Reshaping a helical minibinder against a KilA-N domain protein

The target was a KilA-N DNA-binding domain-containing protein from Bacteroidales, and the sequence used may represent only one domain of it.

Target sequence: MELQIIQNKIFEIRGMRVMLDFDLAELYQVETKNLKRAVKRNIERFPDDFMFELTADEWEILRCNFGTSNWGGTRYMPFAFTEQGIAQLSSVLNSSLAIQVNISIIRAFVTLRKYALGYAELNQKLETFMLETNMQFNEIYQALTELASTREQDDKPRKRIGYIQNEDEEQ

The starting design was a minibinder of 67 residues with two helices.

Starting sequence: NLEEEIARLESEQARVNAQIDQVFDDYAQGKISMMEAYERILPLEPELIELEAEEIIARLKLRLQQQ

Predicted complex (target, then binder):
């Protein structure tokens, strides 16, 4: 399972990263209607921070900005699942597949958080370094760019098996 | 020195990554649920992010010291 395929199915709605019911149904190889039925039978396990139904406006915005293939034509608004909602969903689905799918989903969310939080963390440390040394960003930028190009293939793949990831394999 | 600091930071990152790998191994072996795997991974991510940022800064310092 390609990590990028799953990452492309993660959206930010209401300040939360989510995946949509039909994309999850595809990954788990179940019909969307059966996924939604399993959730409804167990609705007490899905508080609002686990799962919510998109509004028509939210769905229209997503279709306009990110729509692919067969996003049109649904009669019902999709359910959106947060990361903890997906973890709960796996417990209510009768899908035999799905250990590597679940690992890949968790890894996709981890990677997106790493982008968002890692950038902020690095910027904070760079600002501190510039203040401590009286250096300007342009003096540092060249060295950072050189480090980034040297390091891109230097990370070792100590991450999980279950998908192909080339970012840590450099020579 | 900075090279020792970088080596320490890489070692700490390897340790945290091994903890993450163990969580996924426990999940794959059926020892924990997906919810428990998620809950165990969640606190390890900020630790790894901090260590990676610290390493980038240390490498920056080393490169500038050599320039």
């Amino acid at each position: 399972m390609e990590l990028q395929i799953i990452q492309n199915k993660i959206f930010e709605i209401r300040g939360m990263r989510v995946m949509l019911d039909f994309d999850l149904a595809e990954l788990y190889q179940v019909e969307t209607k059966n996924l939604k039925r399993a959730v409804k039978r167990n609705i007490e396990r899905f508080p609002d921070d686990f799962m919510f139904e998109l509004t028509a406006d939210e769905w229209e915005i997503l279709r306009c900005n990110f729509g692919t293939s067969n996003w049109g034509g649904t009669r019902y608004m999709p359910f959106a699942f947060t990361e903890q909602g997906i973890a709960q969903l796996s417990s209510v689905l009768n899908s035999s597949l799905a250990i590597q799918v679940n690992i890949s989903i968790i890894r996709a969310f981890v990677t997106l958080r790493k982008y968002a939080l890692g950038y902020a963390e690095l910027n904070q440390k760079l600002e501190t370094f510039m203040l401590e040394t009286n250096m300007q960003f342009n003096e540092i930028y060249q060295a950072l760019t050189e480090l980034a190009s040297t390091r891109e293939q230097d990370d070792k793949p100590r991450k999980r098996i279950g998908y192909i990831q080339n970012e840590d394999e450099e020579q | 020195n900075l090279e020792e600091e970088i080596a320490r930071l890489e070692s700490e990152q390897a340790r945290v990554n091994a903890q993450i790998d163990q969580v996924f191994d426990d999940y794959a072996q059926g020892k924990i649920s997906m919810m428990e795997a998620y809950e165990r991974i969640l606190p390890l991510e900020p630790e790894l992010i901090e260590l990676e940022a610290e390493e980038i800064i240390a490498r920056l310092k080393l490169r500038l010291q050599q320039q």

The site was long and mostly helical. At one end, the binder's first helix and the beginning of its second met the target around Ala87, Ile103 and Ile106. The second helix then ran past the target's Val110, Arg113, Lys114, Glu121 and Lys125, and finished near Phe129, Ile140 and Leu144.

Nothing here was measured: the structures were computed, and every effect on binding was a judgment drawn from how a prediction model rated the interface. Each candidate was made from the best design so far, the incumbent, and compared with it.

1. The first candidate combined D25A and Y27F, and it was predicted to impair binding. Binder position 25 had no steady contact with the target as either aspartate or alanine. Tyr27, also on the first helix, lay against the target's Ile99, Asn102 and Ile103 and formed a hydrogen bond with Asn102. Phenylalanine kept those neighbors but lacked the hydroxyl for the bond. That loss was the likeliest cause, although the two substitutions were not separated. The starting design stayed in place.

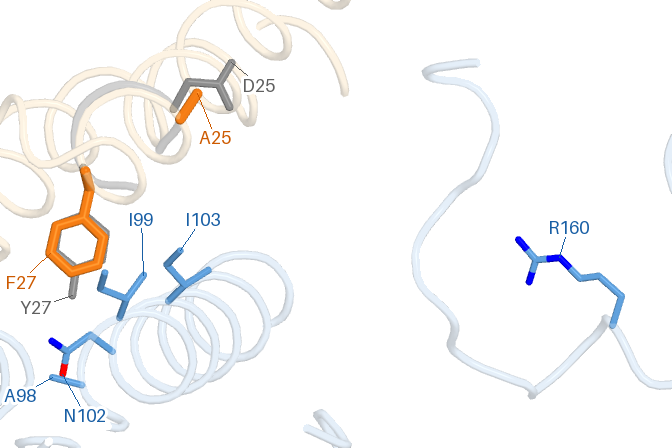
Y27F and D25A are shown with target residues including Ile99, Asn102 and Ile103, with old side chains in gray, new ones in orange and the target's residues in blue. Dashes in these pictures mark polar contacts in a single prediction; the text follows the consensus of the predictions, so the two can differ.

2. E54D, on the second helix, was predicted to be tolerated, with little change either way. The binder's Glu54 had rested against the target's Lys125, and the shorter aspartate formed a salt bridge with it. A charge pair exposed to water often adds little, which may explain the even result. The substitution was not kept.

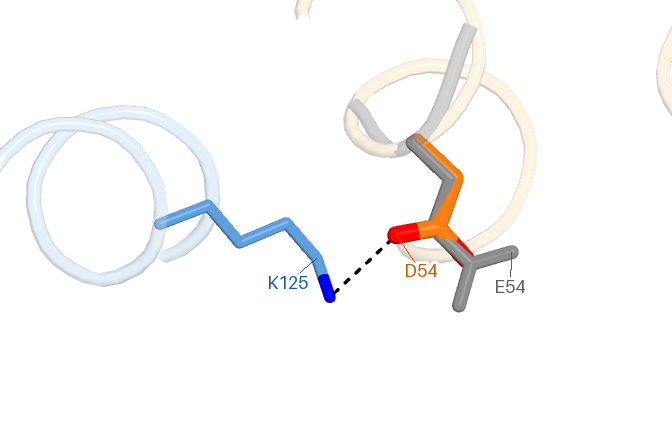
E54D is shown beside the target's Lys125.

3. With E52L, predicted affinity fell. Glu52, on the binder's second helix, had formed a salt bridge with the target's Lys114. Leucine gave that up and only grazed the target's Arg151. A hydrophobic side chain apparently had little to gain near these basic residues, so Glu52 stayed.

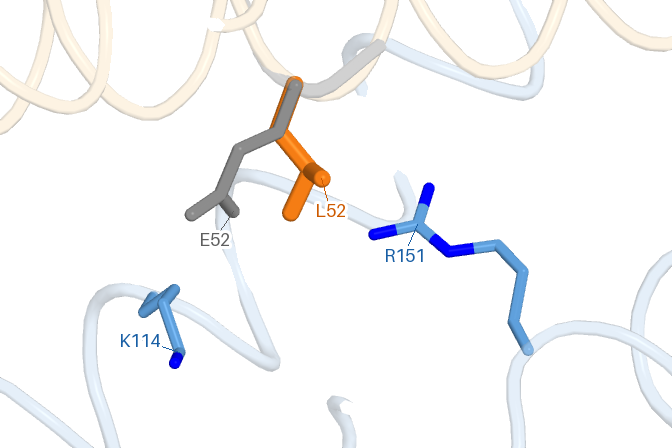
E52L is shown with the target's Lys114 and Arg151.

4. M34W was predicted to be severely damaging. Met34, at the start of the binder's second helix, had nestled among the target's Ile86, Ala87, Asn102 and Ile106. With tryptophan, the model could no longer place the binder reliably, so there were no new contacts to interpret. Presumably a space that suited a slim, flexible methionine could not take a broad, rigid ring. The candidate was dropped.

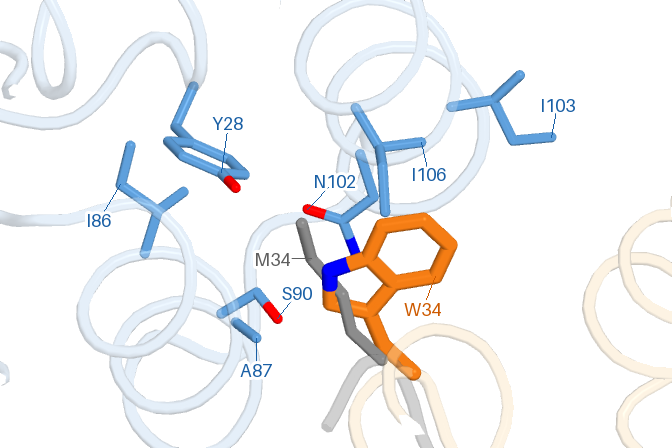
M34W is shown with target residues including Ile86, Ala87, Asn102 and Ile106.

5. D21E together with E52K was predicted to impair binding. On the first helix, Asp21 had hardly reached the target's Arg107, and the longer glutamate made a salt bridge with it. Lys52, however, lost the bridge to the target's Lys114 and brought a positive charge near Arg151. Some added packing farther along the second helix did not make up the difference. Given the result with leucine, position 52 was the likely culprit, while the value of D21E alone remained unknown. Neither was kept.

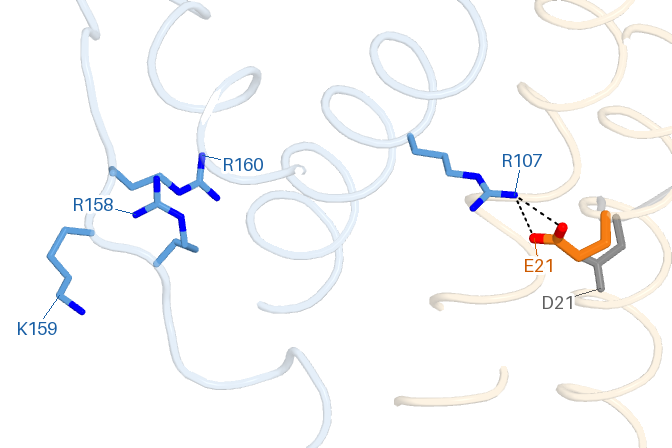
D21E is shown with the target's Arg107, Arg158, Lys159 and Arg160.

6. For E45N, the prediction was weaker binding. Glu45, on the binder's second helix, had leaned on the target's Val110 and paired with Arg113. Asparagine, shorter and uncharged, made only glancing contact with Val110, Arg113 and Lys114. It seemed to surrender both the packing and the salt bridge while offering nothing in their place, and the incumbent stood.

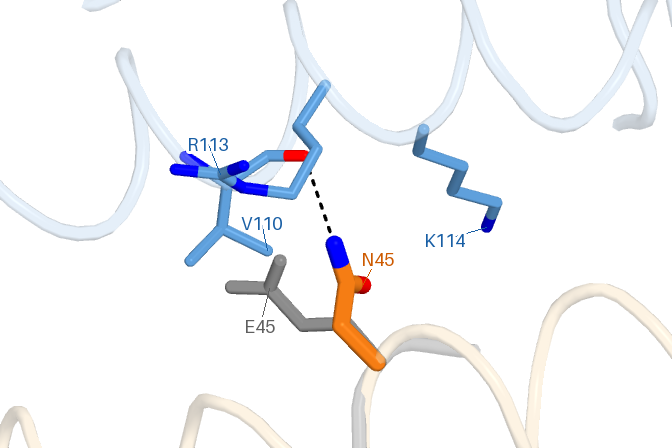
E45N is shown with the target's Val110, Arg113 and Lys114.

7. P43K and E50K came together and were predicted to improve binding. The binder's Glu50 had formed a salt bridge with the target's Lys125, but it also sat close to the like charge of Glu121. Lys50 made only faint contact with either. Position 43 had no steady target contact before or after, though removing a proline can steady a helix. Elsewhere, the binder's Ile41 gained contact with the target's Ile106, and Glu45 and Arg63 added packing against Arg113 and Glu146, respectively. Relief of repulsion, a more regular second helix or both could have been responsible. This candidate became the incumbent.

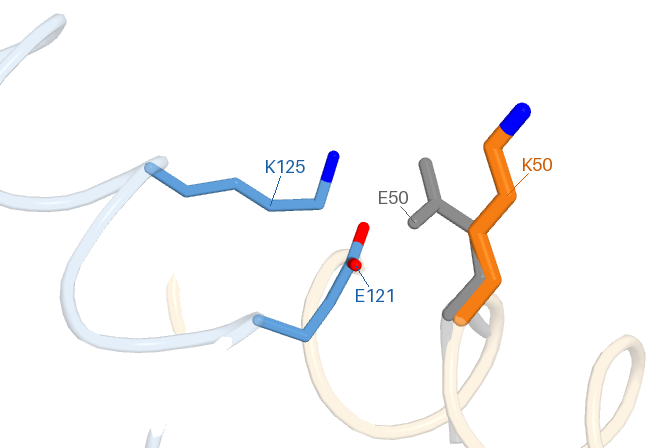
E50K is shown with the target's Glu121 and Lys125.

8. N17D left predicted affinity about where it was. Neither side chain at this first-helix position engaged the target steadily. Farther away, the binder's Met34 gained contact with the target's Ile86, while Tyr38 lost its hydrogen bond to Gln84. The added charge seemed to matter little so far from the target, and it was not carried forward.

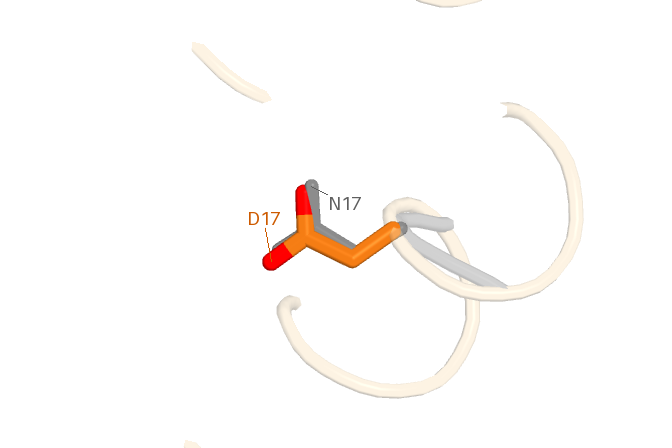
N17D is shown, with no target residue close enough to be drawn.

9. The pairing of F24Q with E52G was predicted to be very damaging, and no dependable bound arrangement emerged. Phe24, on the binder's first helix, had covered the target's Ile103, Ile106 and Arg107, and glutamine was a polar replacement for that ring. Glycine removed the acid that had paired with the target's Lys114, and it also tends to loosen helices. Either could have contributed, and both were discarded.

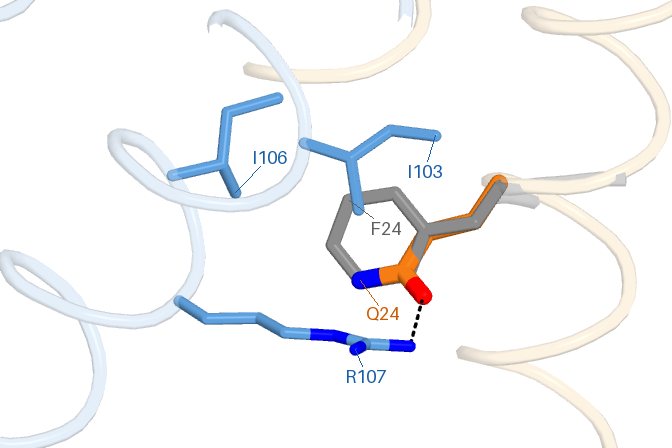
F24Q is shown with the target's Ile103, Ile106 and Arg107.

10. With F24K alone, predicted affinity fell sharply. Again the model found no trustworthy placement, this time with Glu52 intact. Lysine would have put a charge on the target's Ile103 and Ile106, next to the already positive Arg107. This suggested that the patch needed a hydrophobic cover, and that F24Q could have explained much of the previous loss. Phe24 was retained.

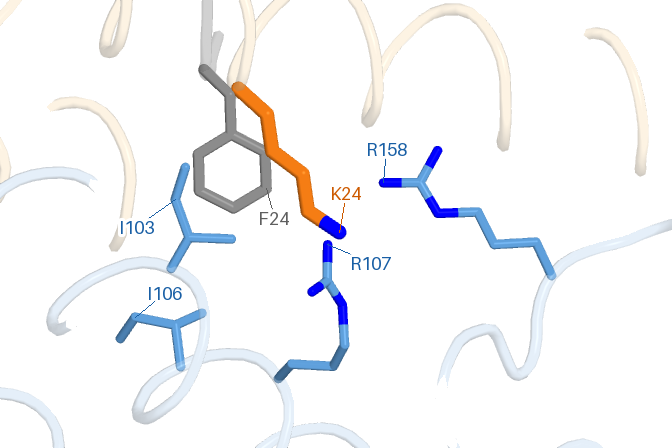
F24K is shown with the target's Ile103, Ile106, Arg107 and Arg158.

11. A28R with L60I was predicted to be tolerated, with no clear gain. On the first helix, Ala28 had just brushed the target's Ile99 and Ile103. Arginine lay against Ile103 but brought its charge near Arg107. Toward the end of the second helix, Leu60 had contacted the target's Phe129, Ile140, Ala143 and Leu144, whereas isoleucine held only Ile140 and Leu144. Keeping hydrophobic character there may have been enough, or the two substitutions may have offset each other. The incumbent was unchanged.

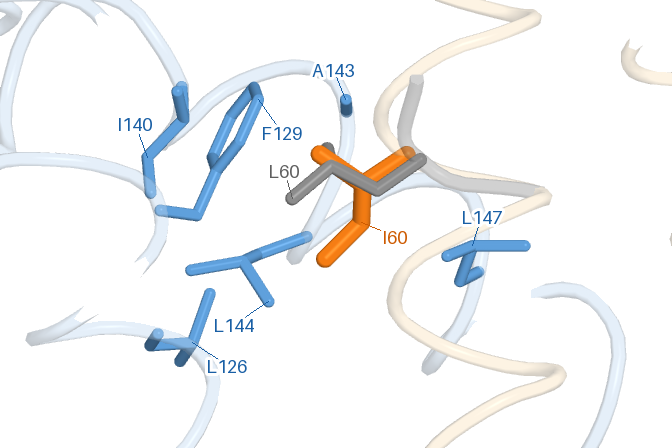
L60I is shown with target residues including Phe129, Ile140, Ala143 and Leu144.

12. E45L was predicted to be advantageous. The binder's Glu45 had contacted the target's Val110 and Arg113, with a salt bridge to the latter. Leucine gave up the bridge but fitted against Val110, Arg113 and Lys114. Arginine and lysine have long hydrocarbon stems, which beside a valine can make a good hydrophobic surface. That reading also fitted asparagine, which had supplied neither charge nor good packing. The binder's Tyr38 meanwhile switched its hydrogen bond from the target's Gln84 to Glu83 and gained contact with Phe109 and Val110, while Met34 and Met35 lost touch with Ser90 and Gln88, respectively. Leu45 joined the incumbent.

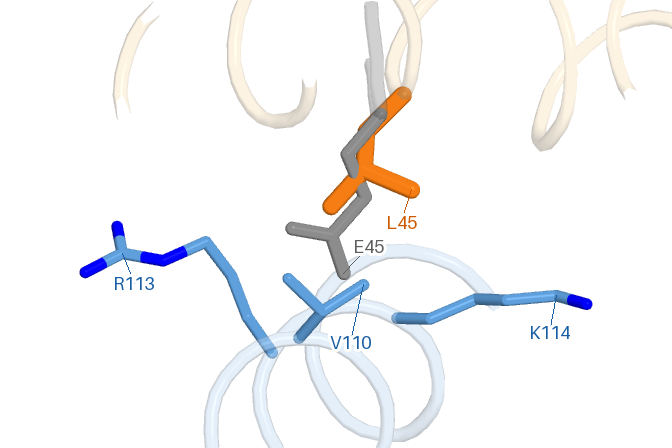
E45L is shown with the target's Val110, Arg113 and Lys114.

13. Predicted affinity rose with V23A. This first-helix position had no steady target contact as either valine or alanine. Elsewhere, the binder's Met34 gained the target's Ile103, and Met35 gained Phe50 and Gln88, while Tyr38 lost Phe109 and Val110, and Leu60 lost Ala143. These mixed shifts did not clearly explain the gain. Alanine favors helices more than valine does, so an indirect effect on the binder's shape was plausible. The substitution was carried forward.

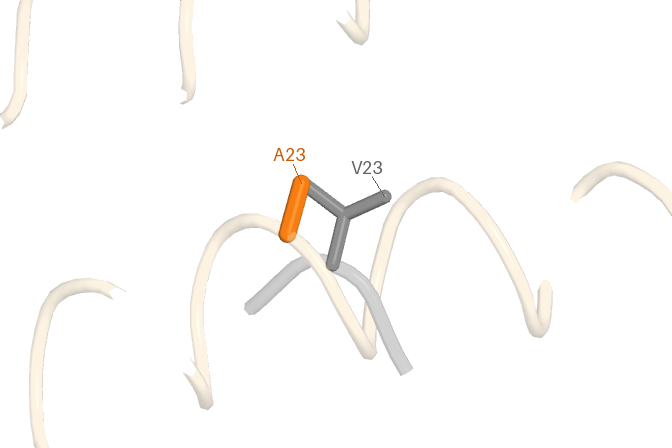
V23A is shown, with no target residue near enough to be drawn.

14. E54D, now made on the updated incumbent, was predicted to make little difference. As before, aspartate exchanged glutamate's packing against the target's Lys125 for a salt bridge. The target's Arg151 also paired with the binder's Glu55 but came near the like charge of Arg59, and the binder's Leu64 lost contact with Ile140. Either acid seemed adequate at position 54, and glutamate stayed.

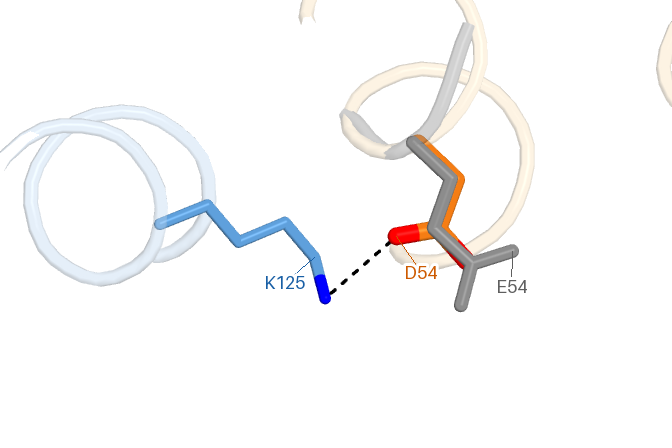
E54D is shown on the updated design, next to the target's Lys125.

15. F24I and A28V in combination were predicted to impair binding. Where the binder's Phe24 had spanned the target's Ile103, Ile106 and Arg107, isoleucine reached only Ile103. Val28 made firmer contact with that same Ile103 than alanine had. Contacts also shifted around the binder's Met34, Met35 and Tyr38, with Met35 losing the target's Phe50 and Gln88. Hydrophobicity alone apparently did not replace the reach of the ring, although the valine may have shared the blame. Both were set aside.

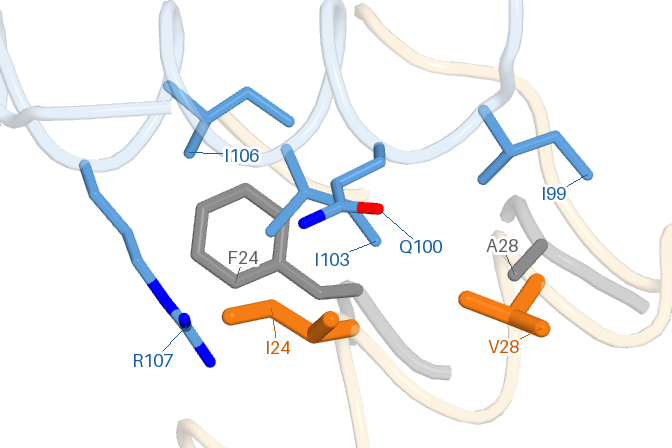
F24I and A28V are shown with target residues including Ile99, Ile103, Ile106 and Arg107.

16. With L45P and E54D, predicted affinity dropped steeply. Proline kept contact with the target's Arg113 but lost Val110 and Lys114, while Asp54 made its familiar bridge to Lys125. Contacts rearranged along the second helix, and the binder's Leu60 came away from the target's Ile140 and Leu144. Since E54D alone had been neutral on this same incumbent, the evidence pointed to the proline. It offered less surface than leucine and, lacking a backbone amide hydrogen, probably distorted the helix. The candidate was rejected.

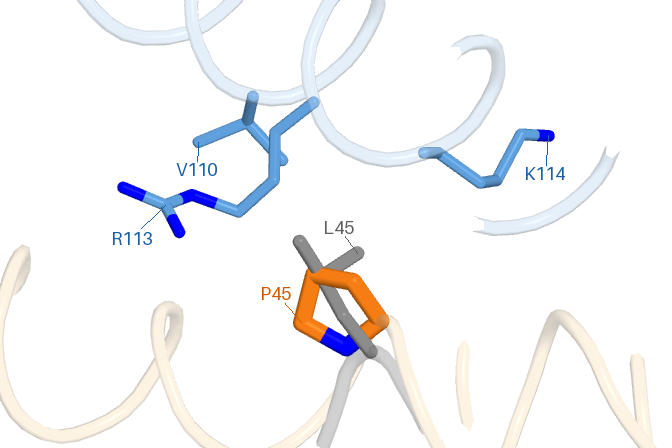
L45P is shown with the target's Val110, Arg113 and Lys114.

17. M34P with Y38K was predicted to be highly damaging, leaving the binder's placement uncertain. In the incumbent, Met34 lay among the target's Ala87, Ser90, Asn102, Ile103 and Ile106. Tyr38, a turn along the second helix, rested on the target's Glu83, Gln84 and Ala87 and formed a hydrogen bond with Glu83. Proline lacked methionine's reach, and lysine, though it might have paired with Glu83, lacked tyrosine's flat ring. The loss could not be divided between them, and neither was kept.

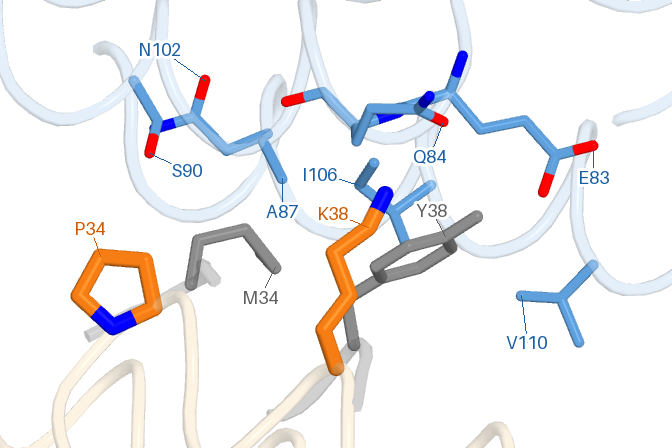
Y38K and M34P are shown with the variant laid onto the earlier design's pose, near target residues including Glu83, Gln84, Ala87 and Ile106.

18. L60N was predicted to impair binding severely. The binder's Leu60 had sat against the target's Phe129, Ile140 and Leu144, and with asparagine no convincing complex was modelled. Asparagine is close to leucine in size, but its amide would have found few hydrogen-bond partners among those side chains. Since a candidate with isoleucine had been tolerated, polarity seemed the main problem. Leu60 stayed.

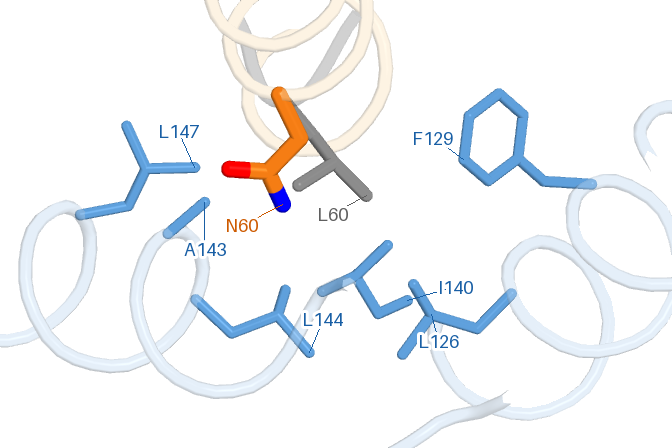
L60N is shown with the variant laid onto the earlier design's pose, near target residues including Phe129, Ile140 and Leu144.

The best design overall was candidate 13, which carried V23A, P43K, E45L and E50K. It was predicted to bind far better than the starting design, and its interface was modelled with confidence.

Final sequence: NLEEEIARLESEQARVNAQIDQAFDDYAQGKISMMEAYERILKLLPELIKLEAEEIIARLKLRLQQQ

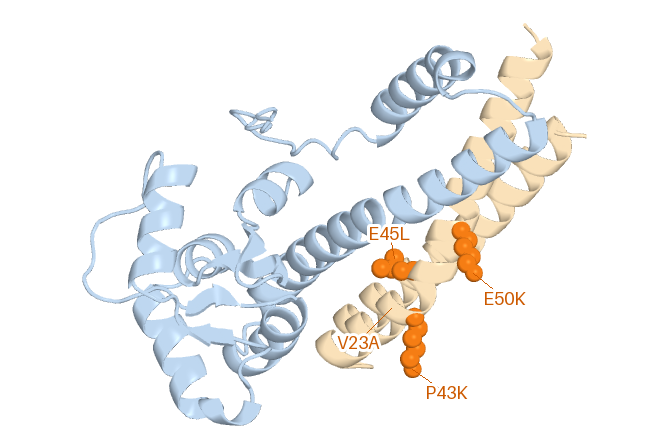
The whole final complex is shown with the target in pale blue, the binder in pale orange and the side chains that differ from the start as orange spheres.

So what did this target want from a binder? The predictions favored hydrophobic anchors spread along the site. At one end, these were the broad ring of Phe24 over the target's Ile103 and Ile106, and the flexible Met34 beside it, supported by Tyr27 and Tyr38 with their hydrogen bonds to the target's Asn102 and Glu83. In the middle, they favored leucine at binder position 45, against Val110 and the stems of Arg113 and Lys114. At the far end, they favored an aliphatic side chain at position 60, facing the target's Phe129, Ile140 and Leu144.

Among the charges, the predictions favored an acid at binder position 52 to pair with the target's Lys114, and accepted either acid at 54. They also favored alanine at 23 and, as a pair, lysines at 43 and 50, none of which made firm contact with the target. They argued against polar side chains at 24 and 60, a bulky ring at 34, asparagine or proline at 45, and giving up the negative charge at 52.